Target, a low molecular weight protein arginine phosphatase from unclassified Bacillota: MLAYRILLVCTGNTCRSPMAGAILRDLLAQRAGERAGEFVVETAGIDAKPNGQAHADAIAVMREQGLDLSGHVTRRLDPEMVAQADLILTMSRAHKQAVLSMHPRAAEKTFTLLEYAHNDLENDIKDPFGKGREVYRTTAAELRRALAAVVEKLLSDPFSS

Starting minibinder, 63 residues: RLELTLLYEGDNLTIWAFEDDGKEYYLVREEKDGEYYYYYVDENDNVVGELTEEDVEENFIYQ

Computed backbone of the complex, before any changes:
């Protein structure tokens, strides 16, 4: 059976989704045991300039946690990524609406991160861009809490494999 | 008339699925400034066309 593909989406694929991708991969490596190979984590941005880098503050904050984001390459969200994903998690409600207006076929597999993790329909992972490295640390901590809940949910749910 | 199956209903965005001639499409209704705008999308995410509310009423059956 092919792997379960998780696609994390923000605007530029430079700040939130790259950090979320690194954190989710780390949590799966730590907690999925033999099931770690069942998952593929990918990231994209709705309006990303392709072939760019993650933001320097995102790289620095991930490095503080022992995660190397320096090799991240930005990608613009496209129909093939949407088609291949089994689960799409957006950083905000605005991202969710944009994804669904452009890719309506994804309606049944697209959630905000906080919605999927915590049933929180009212809040977003806020954009840290331009707000200083400490805000990136706060964002990374928020992402880690939500993604830990995602991992618990994924590991309790048997896949058809 | 083609049958619409509701897939998603948000505050300003509603999406239905329908089939036509064996192919799957998605009807999208967006609300902007108190007005509804309709378009439909094929299975490859290409916008096929825009529709008026009258076009929708004449060609589709809501579920």
């Amino acid at each position: 059976m092919l792997a379960y593909r998780i696609l994390l989406v923000c605007t530029g694929n430079t700040c939130r989704s790259p950090m979320a991708g690194a954190i989710l991969r780390d949590l799966l490596a730590q907690r999925a045991g033999e099931r770690a190979g069942e998952f593929v984590v990918e990231t994209a941005g709705i309006d990303a300039k392709p072939n760019g880098q993650a933001h320097a503050d995102a790289i620095a904050v991930m490095r503080e946690q022992g995660l190397d984001l320096s090799g991240h390459v930005t990608r613009r969200l496209d129909p093939e990524m949407v088609a291949q994903a089994d689960l799409i998690l957006t950083m905000s409600r605005a991202h969710k609406q944009a994804v669904l207006s452009m890719h309506p076929r994804a309606a049944e597999k697209t959630f905000t991160l906080l919605e999927y993790a915590h049933n929180d329909l009212e809040n977003d992972i806020k954009d840290p861009f331009g707000k200083g490295r400490e805000v990136y640390r706060t964002t990374a901590a928020e992402l880690r809490r939500a993604l830990a809940a995602v991992v618990e949910k994924l590991l309790s749910d048997p896949f058809s494999s | 008339r083609l049958e619409l199956t509701l897939l998603y209903e948000g505050d300003n965005l509603t999406i239905w699925a329908f089939e036509d001639d064996g192919k799957e499409y998605y009807l999208v209704r967006e609300e902007k400034d108190g007005e509804y705008y309709y378009y439909y999308v094929d299975e490859n995410d290409n916008v096929v066309g825009e529709l008026t509310e009258e076009d929708v009423e004449e060609n589709f059956i809501y579920q």

The site was a largely helical patch of the target, with nonpolar L100 and P104 flanked by P79, K96, Q97, S101, H103 and R105. The binder covered it with β-strands bearing Y8, L13, I15, Y26, V28, Y39 and V41, and a loop bearing E43 and D45. All structures and binding effects described here were computed, and only experiments could confirm them.

## Step 1: I15V+E30S+D45T

Binder I15 lay against target L100 and P104, and E30 grazed S101. D45 touched P79, hydrogen-bonded to H103 and formed a salt bridge with R105. Predicted affinity was far lower with the replacements, and no reliable complex emerged. Losing the carboxylate at 45 was a plausible cause, since threonine cannot pair with arginine by charge, but the three effects could not be separated.

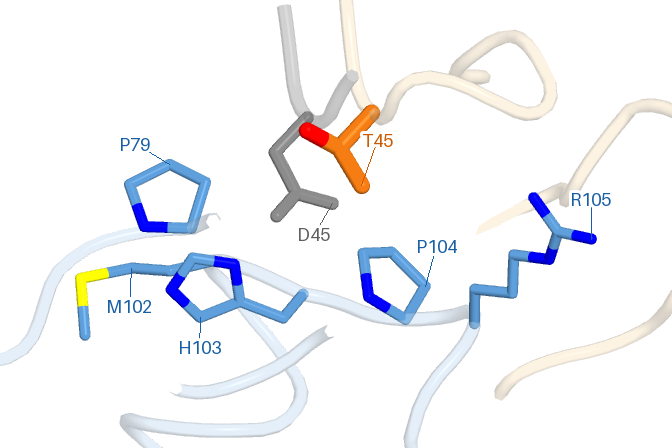
D45T near target P79, H103 and R105, with the old side chain gray, the new one orange and target residues blue. These views use one predicted model apiece and draw its polar contacts as dashes; a bond that most other predictions lack is treated as absent in the text.

## Step 2: Y26W+V41F+E43D

Binder Y26 rested on target P104 and R105, V41 touched P104, and the E43 backbone hydrogen-bonded to R105. Computed binding went up, making this the best design so far.

All three new residues kept those partners. Binder L7 gained contact with target A107 and E108, and D45 settled against R105, while Y39 lost its hydrogen bond to the S101 backbone. Broad aromatic faces suit proline rings and the flat end of arginine, so the larger side chains may have covered this patch better, though no replacement was tested alone.

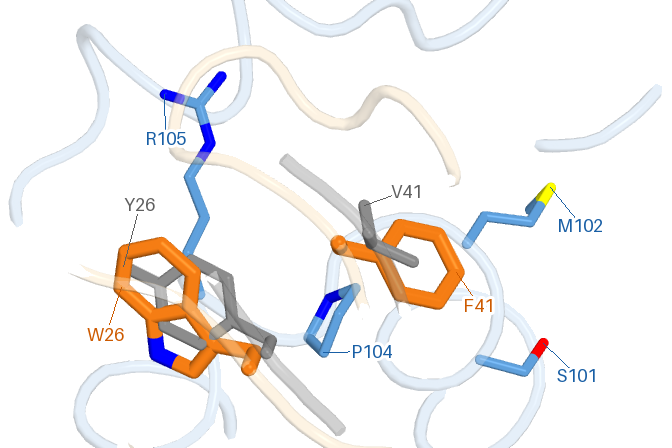
Y26W and V41F beside target P104 and R105.

## Step 3: I15H+D45Y

Binder I15 touched target L100 and P104, while D45 engaged P79, H103 and R105. The calculation strongly disfavored this pair and could not place the binder with confidence. Histidine brought polar atoms to a nonpolar contact, and tyrosine exchanged a compact anion for a bulky neutral ring. Either could have disrupted the fit.

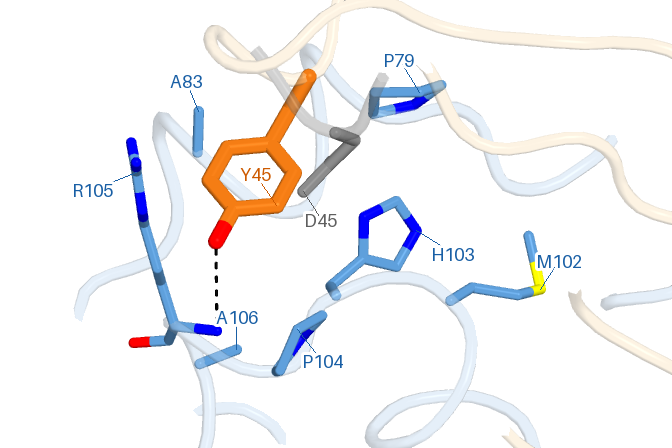
D45Y near target P79, H103 and R105.

## Step 4: E30L+D43T+N44Y

The backbone of binder D43 bonded to target R105, whereas E30 only brushed S101, and N44 skimmed P79 and R105. These replacements were predicted to be very damaging, leaving no dependable binding geometry. A backbone bond needs no particular side chain, but aspartate and asparagine often stabilize turns, so the loop leading to D45 may have changed shape.

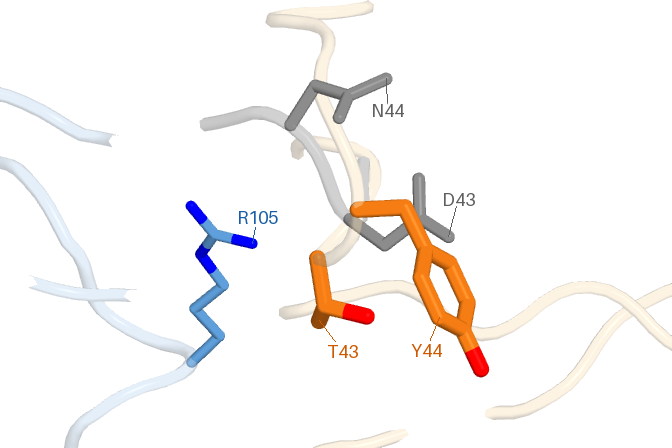
N44Y and D43T near target R105, with the variant laid onto the earlier design's pose.

## Step 5: R1Q+Y39K

Neither binder R1 nor, by now, Y39 made a lasting contact with the target. Predicted affinity was higher, and both replacements were carried forward in the best design so far. Q1 and K39 formed no steady contacts either, so the interface offered no explanation for the gain.

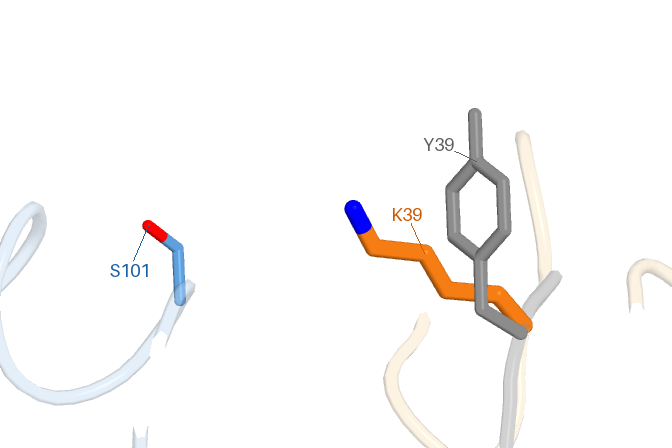
Y39K near target S101.

## Step 6: Y8S+L13N+W26E

Binder Y8 lay along target K96 and L100, L13 met Q97, L100 and S101, and W26 covered P104 and R105. Computed binding fell sharply, and no trustworthy complex was found. Smaller, polar side chains probably left much of the nonpolar surface around L100 and P104 uncovered.

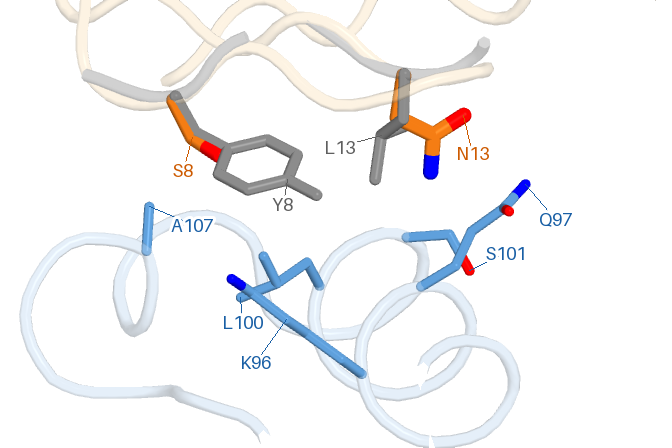
Y8S and L13N near target K96, Q97, L100 and S101, superimposed on the earlier design's pose.

## Step 7: I15F+V28I+E30R

Binder I15 and V28 both met target P104, with I15 also reaching L100, and E30 lay at the edge of S101. The combination was expected to hurt greatly, and the binder's placement became uncertain. All three side chains grew, so crowding near P104 was one possibility and the charge reversal at 30 another.

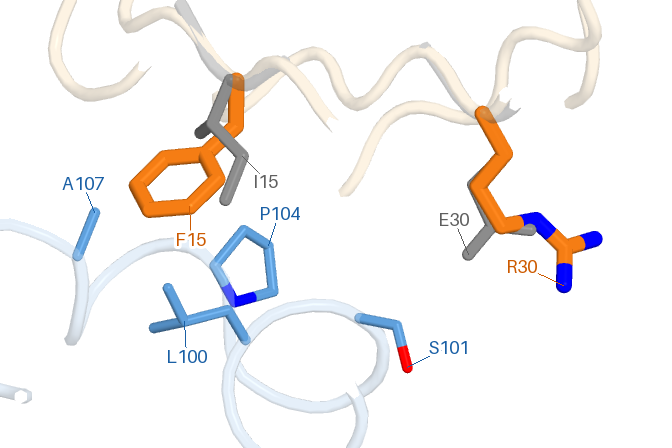
I15F and E30R near target L100, S101 and P104, with the variant in the earlier design's pose.

## Step 8: E30D+F41D+D45S

Binder E30 grazed target S101, F41 sat on P104, and D45 held H103 and R105 beside P79. Predicted affinity was much lower, with no credible docked structure. Serine gave up the salt bridge, and the new carboxylate at 41 probably could not compensate, since its position faced a proline that offered no polar partner.

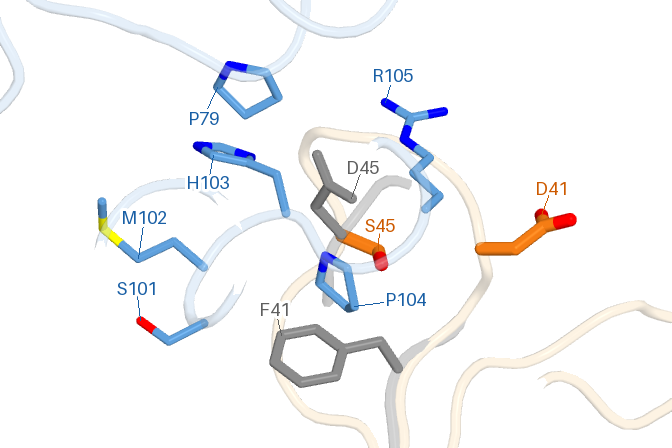
D45S and F41D near target H103, P104 and R105, laid onto the earlier design's pose.

## Step 9: F41A+G49Y

Binder F41 rested on target P104, while G49, in the fifth strand, had no stable contact. The calculation heavily disfavored the variant. A41 hardly reached P104, Y49 found no partner, and a new hydrogen bond from binder E30 to target S101 did not make up the loss. Removing the ring was the likelier cause, although tyrosine might have disturbed the binder's own fold.

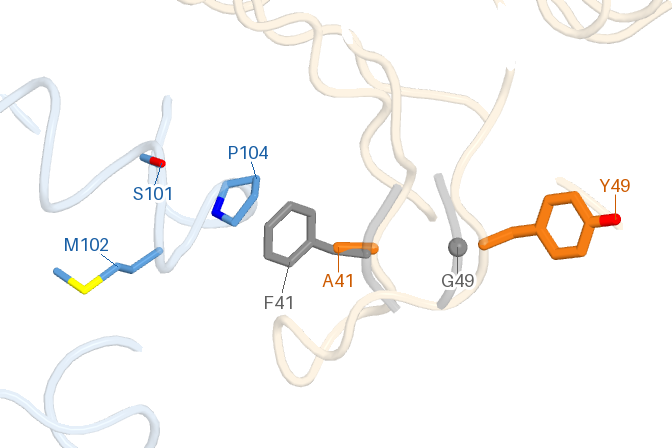
F41A and G49Y, with target S101, M102 and P104.

## Step 10: L13V+I15V+D45A

Binder L13 spanned target Q97, L100 and S101, I15 bridged L100 and P104, and D45 engaged P79, H103 and R105. Computed binding went down steeply, and no convincing arrangement remained. Alanine could supply neither the hydrogen bond nor the salt bridge at 45, and valine at 13 may have been too short to span the target helix.

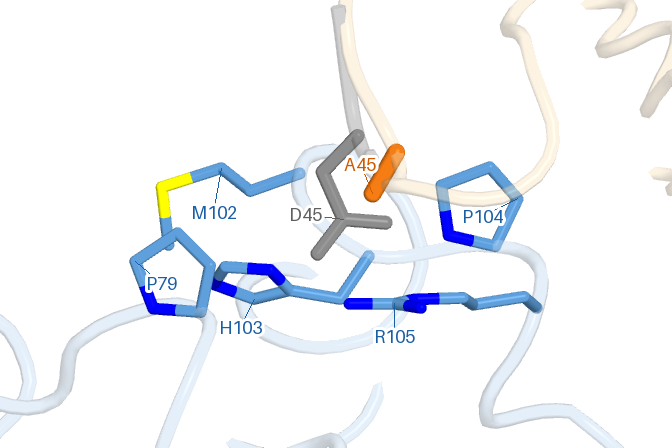
D45A near target P79, H103 and R105, superimposed on the earlier design's pose.

## Step 11: N12F+L13A+I15L

Binder N12 lightly touched target Q97, while L13 and I15 shared L100 and reached S101 and P104, respectively. The set was predicted to be severely damaging, and the complex was poorly defined. Alanine removed most of the side chain at 13, a likely cost, though the ring at 12 or the altered branching at 15 could have contributed.

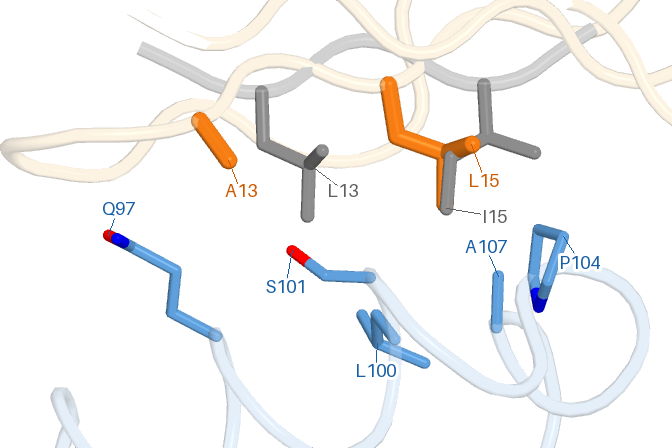
I15L and L13A near target Q97, L100, S101 and P104.

## Step 12: L13H+V28W+D45L

Binder L13 lay against target Q97, L100 and S101, V28 touched P104, and D45 paired with H103 and R105. These changes were expected to hurt badly and gave no reliable binding mode. Each had a plausible cost: polarity beside L100, excess bulk beside P104, and a leucine that resembled aspartate in shape but lacked its charge.

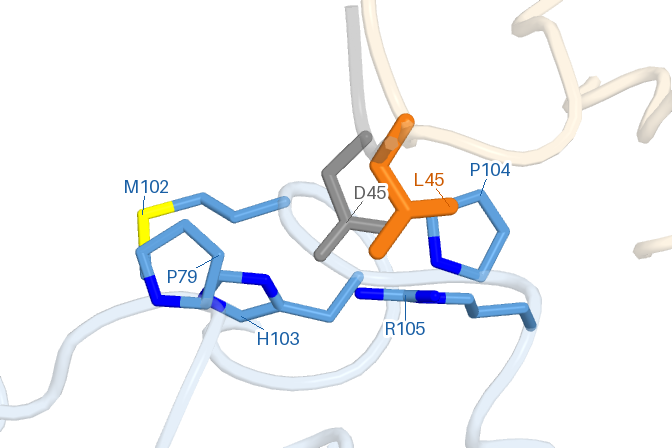
D45L near target P79, H103 and R105, with the variant in the earlier design's pose.

## Step 13: N12P+L13K+F41I

Binder N12 skimmed target Q97, L13 reached Q97, L100 and S101, and F41 covered P104. Predicted affinity was again far lower, and the binder could not be confidently docked. Lysine put a charge beside L100, isoleucine lacked the flat aromatic face, and proline may have strained the turn before the second strand.

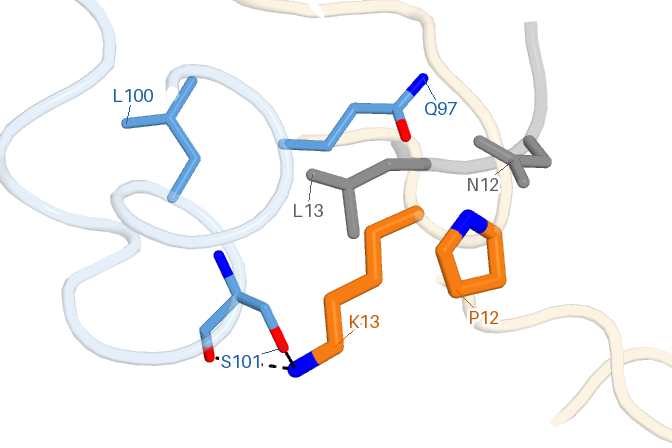
L13K and N12P near target Q97, L100 and S101.

## Step 14: G10D+N12K+I15V

Binder G10 had no persistent contact, N12 only grazed target Q97, and I15 touched L100 and P104. The trio was predicted to be advantageous and became the best design so far.

D10 now lay against Q97 and hydrogen-bonded to it, and K12 also rested on Q97. V15 kept P104 but let go of L100, while binder F41 additionally reached target M102. A glutamine amide can donate a hydrogen bond to a carboxylate, so engaging Q97 plausibly explained the gain. Valine was evidently acceptable at 15 here, which pointed toward the accompanying replacements in steps 1 and 10.

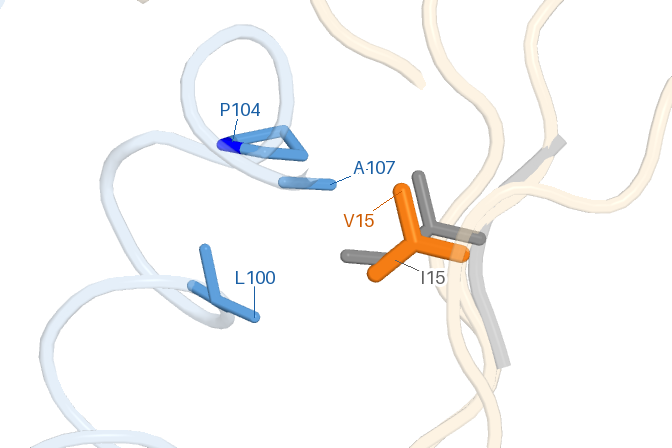
I15V beside target L100, P104 and A107.

## Step 15: Y8G+F41V

Binder Y8 leaned on target K96 and L100, and F41 on M102 and P104. Computed binding dropped greatly, with no dependable complex. Both nonpolar patches lost an aromatic cover, and glycine may also have loosened the first strand. Valine had served at 41 in the starting design, so its return alone seemed an incomplete explanation.

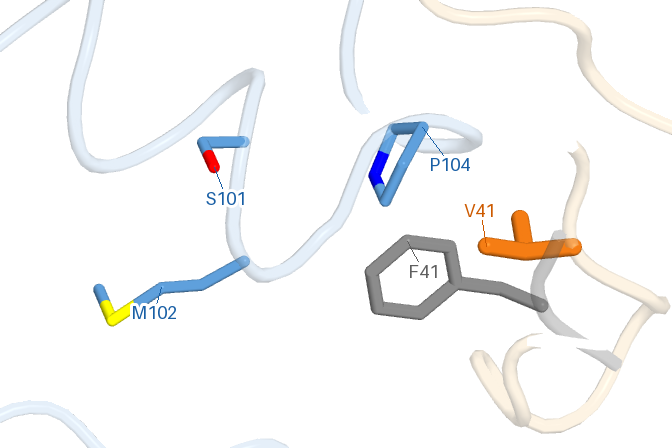
F41V near target M102 and P104.

## Step 16: D11L+K12P+V28P

Binder D11 brushed target Q97, K12 lay against it, and V28 touched P104. The variant was strongly disfavored by the calculation, which found no secure placement. Proline lacks the backbone NH used in strand pairing, so it may have distorted the sheet at 28, while the other replacements could have reshaped the turn facing Q97.

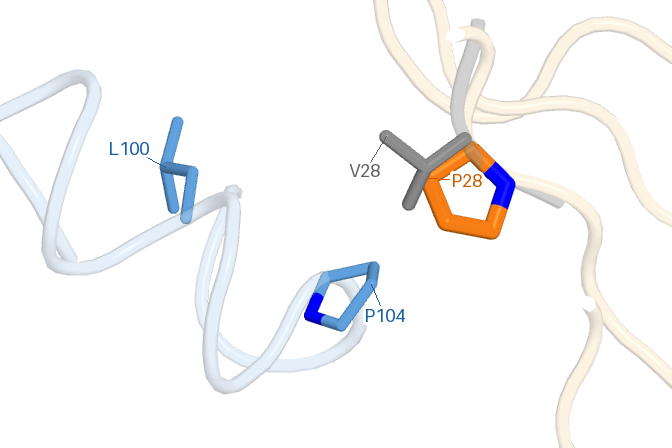
V28P near target L100 and P104.

## Step 17: D11E+G49E+E50Y

Binder D11 made only glancing contact with target Q97, and G49 and E50 had no steady partners. The replacements were predicted to be tolerated, with binding about unchanged, and were not carried forward. E11 still just grazed Q97, and positions 49 and 50 remained unengaged, which probably explained the indifference. The hydrogen bond from binder E30 to target S101 reappeared without evident benefit.

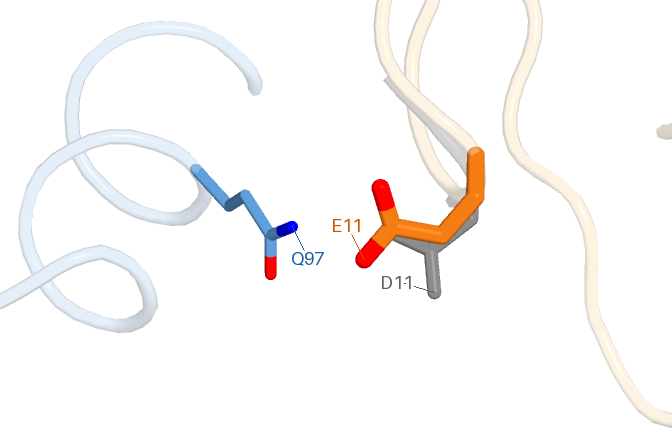
D11E beside target Q97.

## Step 18: D10Q+F41H

Binder D10 touched and hydrogen-bonded to target Q97, and F41 contacted M102 and P104. Predicted affinity was much lower. Q10 kept only a backbone hydrogen bond with Q97, and H41 retained P104 but lost M102. Binder E30 gained a hydrogen bond to target S101, and K39 one to its backbone, but these apparently could not offset the weaker hold on Q97 and the smaller, more polar ring.

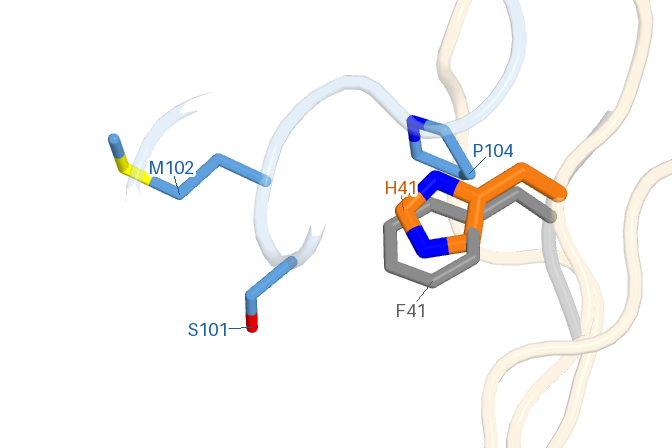
F41H near target S101, M102 and P104.

## What the target wanted

The best design overall came from step 14 and combined R1Q+G10D+N12K+I15V+Y26W+Y39K+V41F+E43D. Its predicted affinity was far higher than that of the start, and its interface was modelled with confidence.

Final sequence: QLELTLLYEDDKLTVWAFEDDGKEYWLVREEKDGEYYYKYFDDNDNVVGELTEEDVEENFIYQ

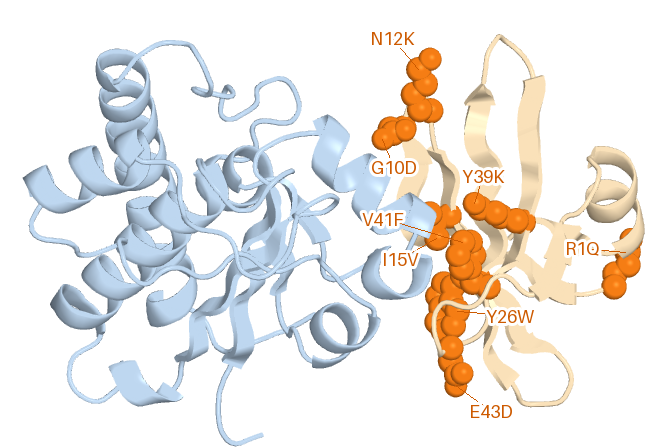
The final complex, with the target pale blue, the binder pale orange and side chains that differ from the start as orange spheres.

The predictions favored a nonpolar sheet face over target L100 and P104. Binder Y8 and L13 covered L100, the compact V15 and V28 met P104, and the aromatic W26 and F41 extended the cover from P104 to R105 and M102, respectively. L7 added contact with target A107 and E108.

At the edges, the calculation favored specific polar partners: binder D10, with K12 alongside, for target Q97; the D43 backbone for R105; and the short, acidic D45 for H103 and R105. Extra hydrogen bonds to target S101 never accompanied a predicted gain.

Computed binding fell in every variant that replaced Y8, L13, V28 or D45, removed the aromatic side chains from 26 or 41, or put a ring at 15. The same held for replacing E30, despite its slight contact. Because replacements always came in groups, these were patterns rather than isolated effects. They suggested avoiding tiny or polar side chains on the nonpolar patch, added bulk at 15 and 28, proline in the binding strands or the turn at 12, and loss of the charge at 45.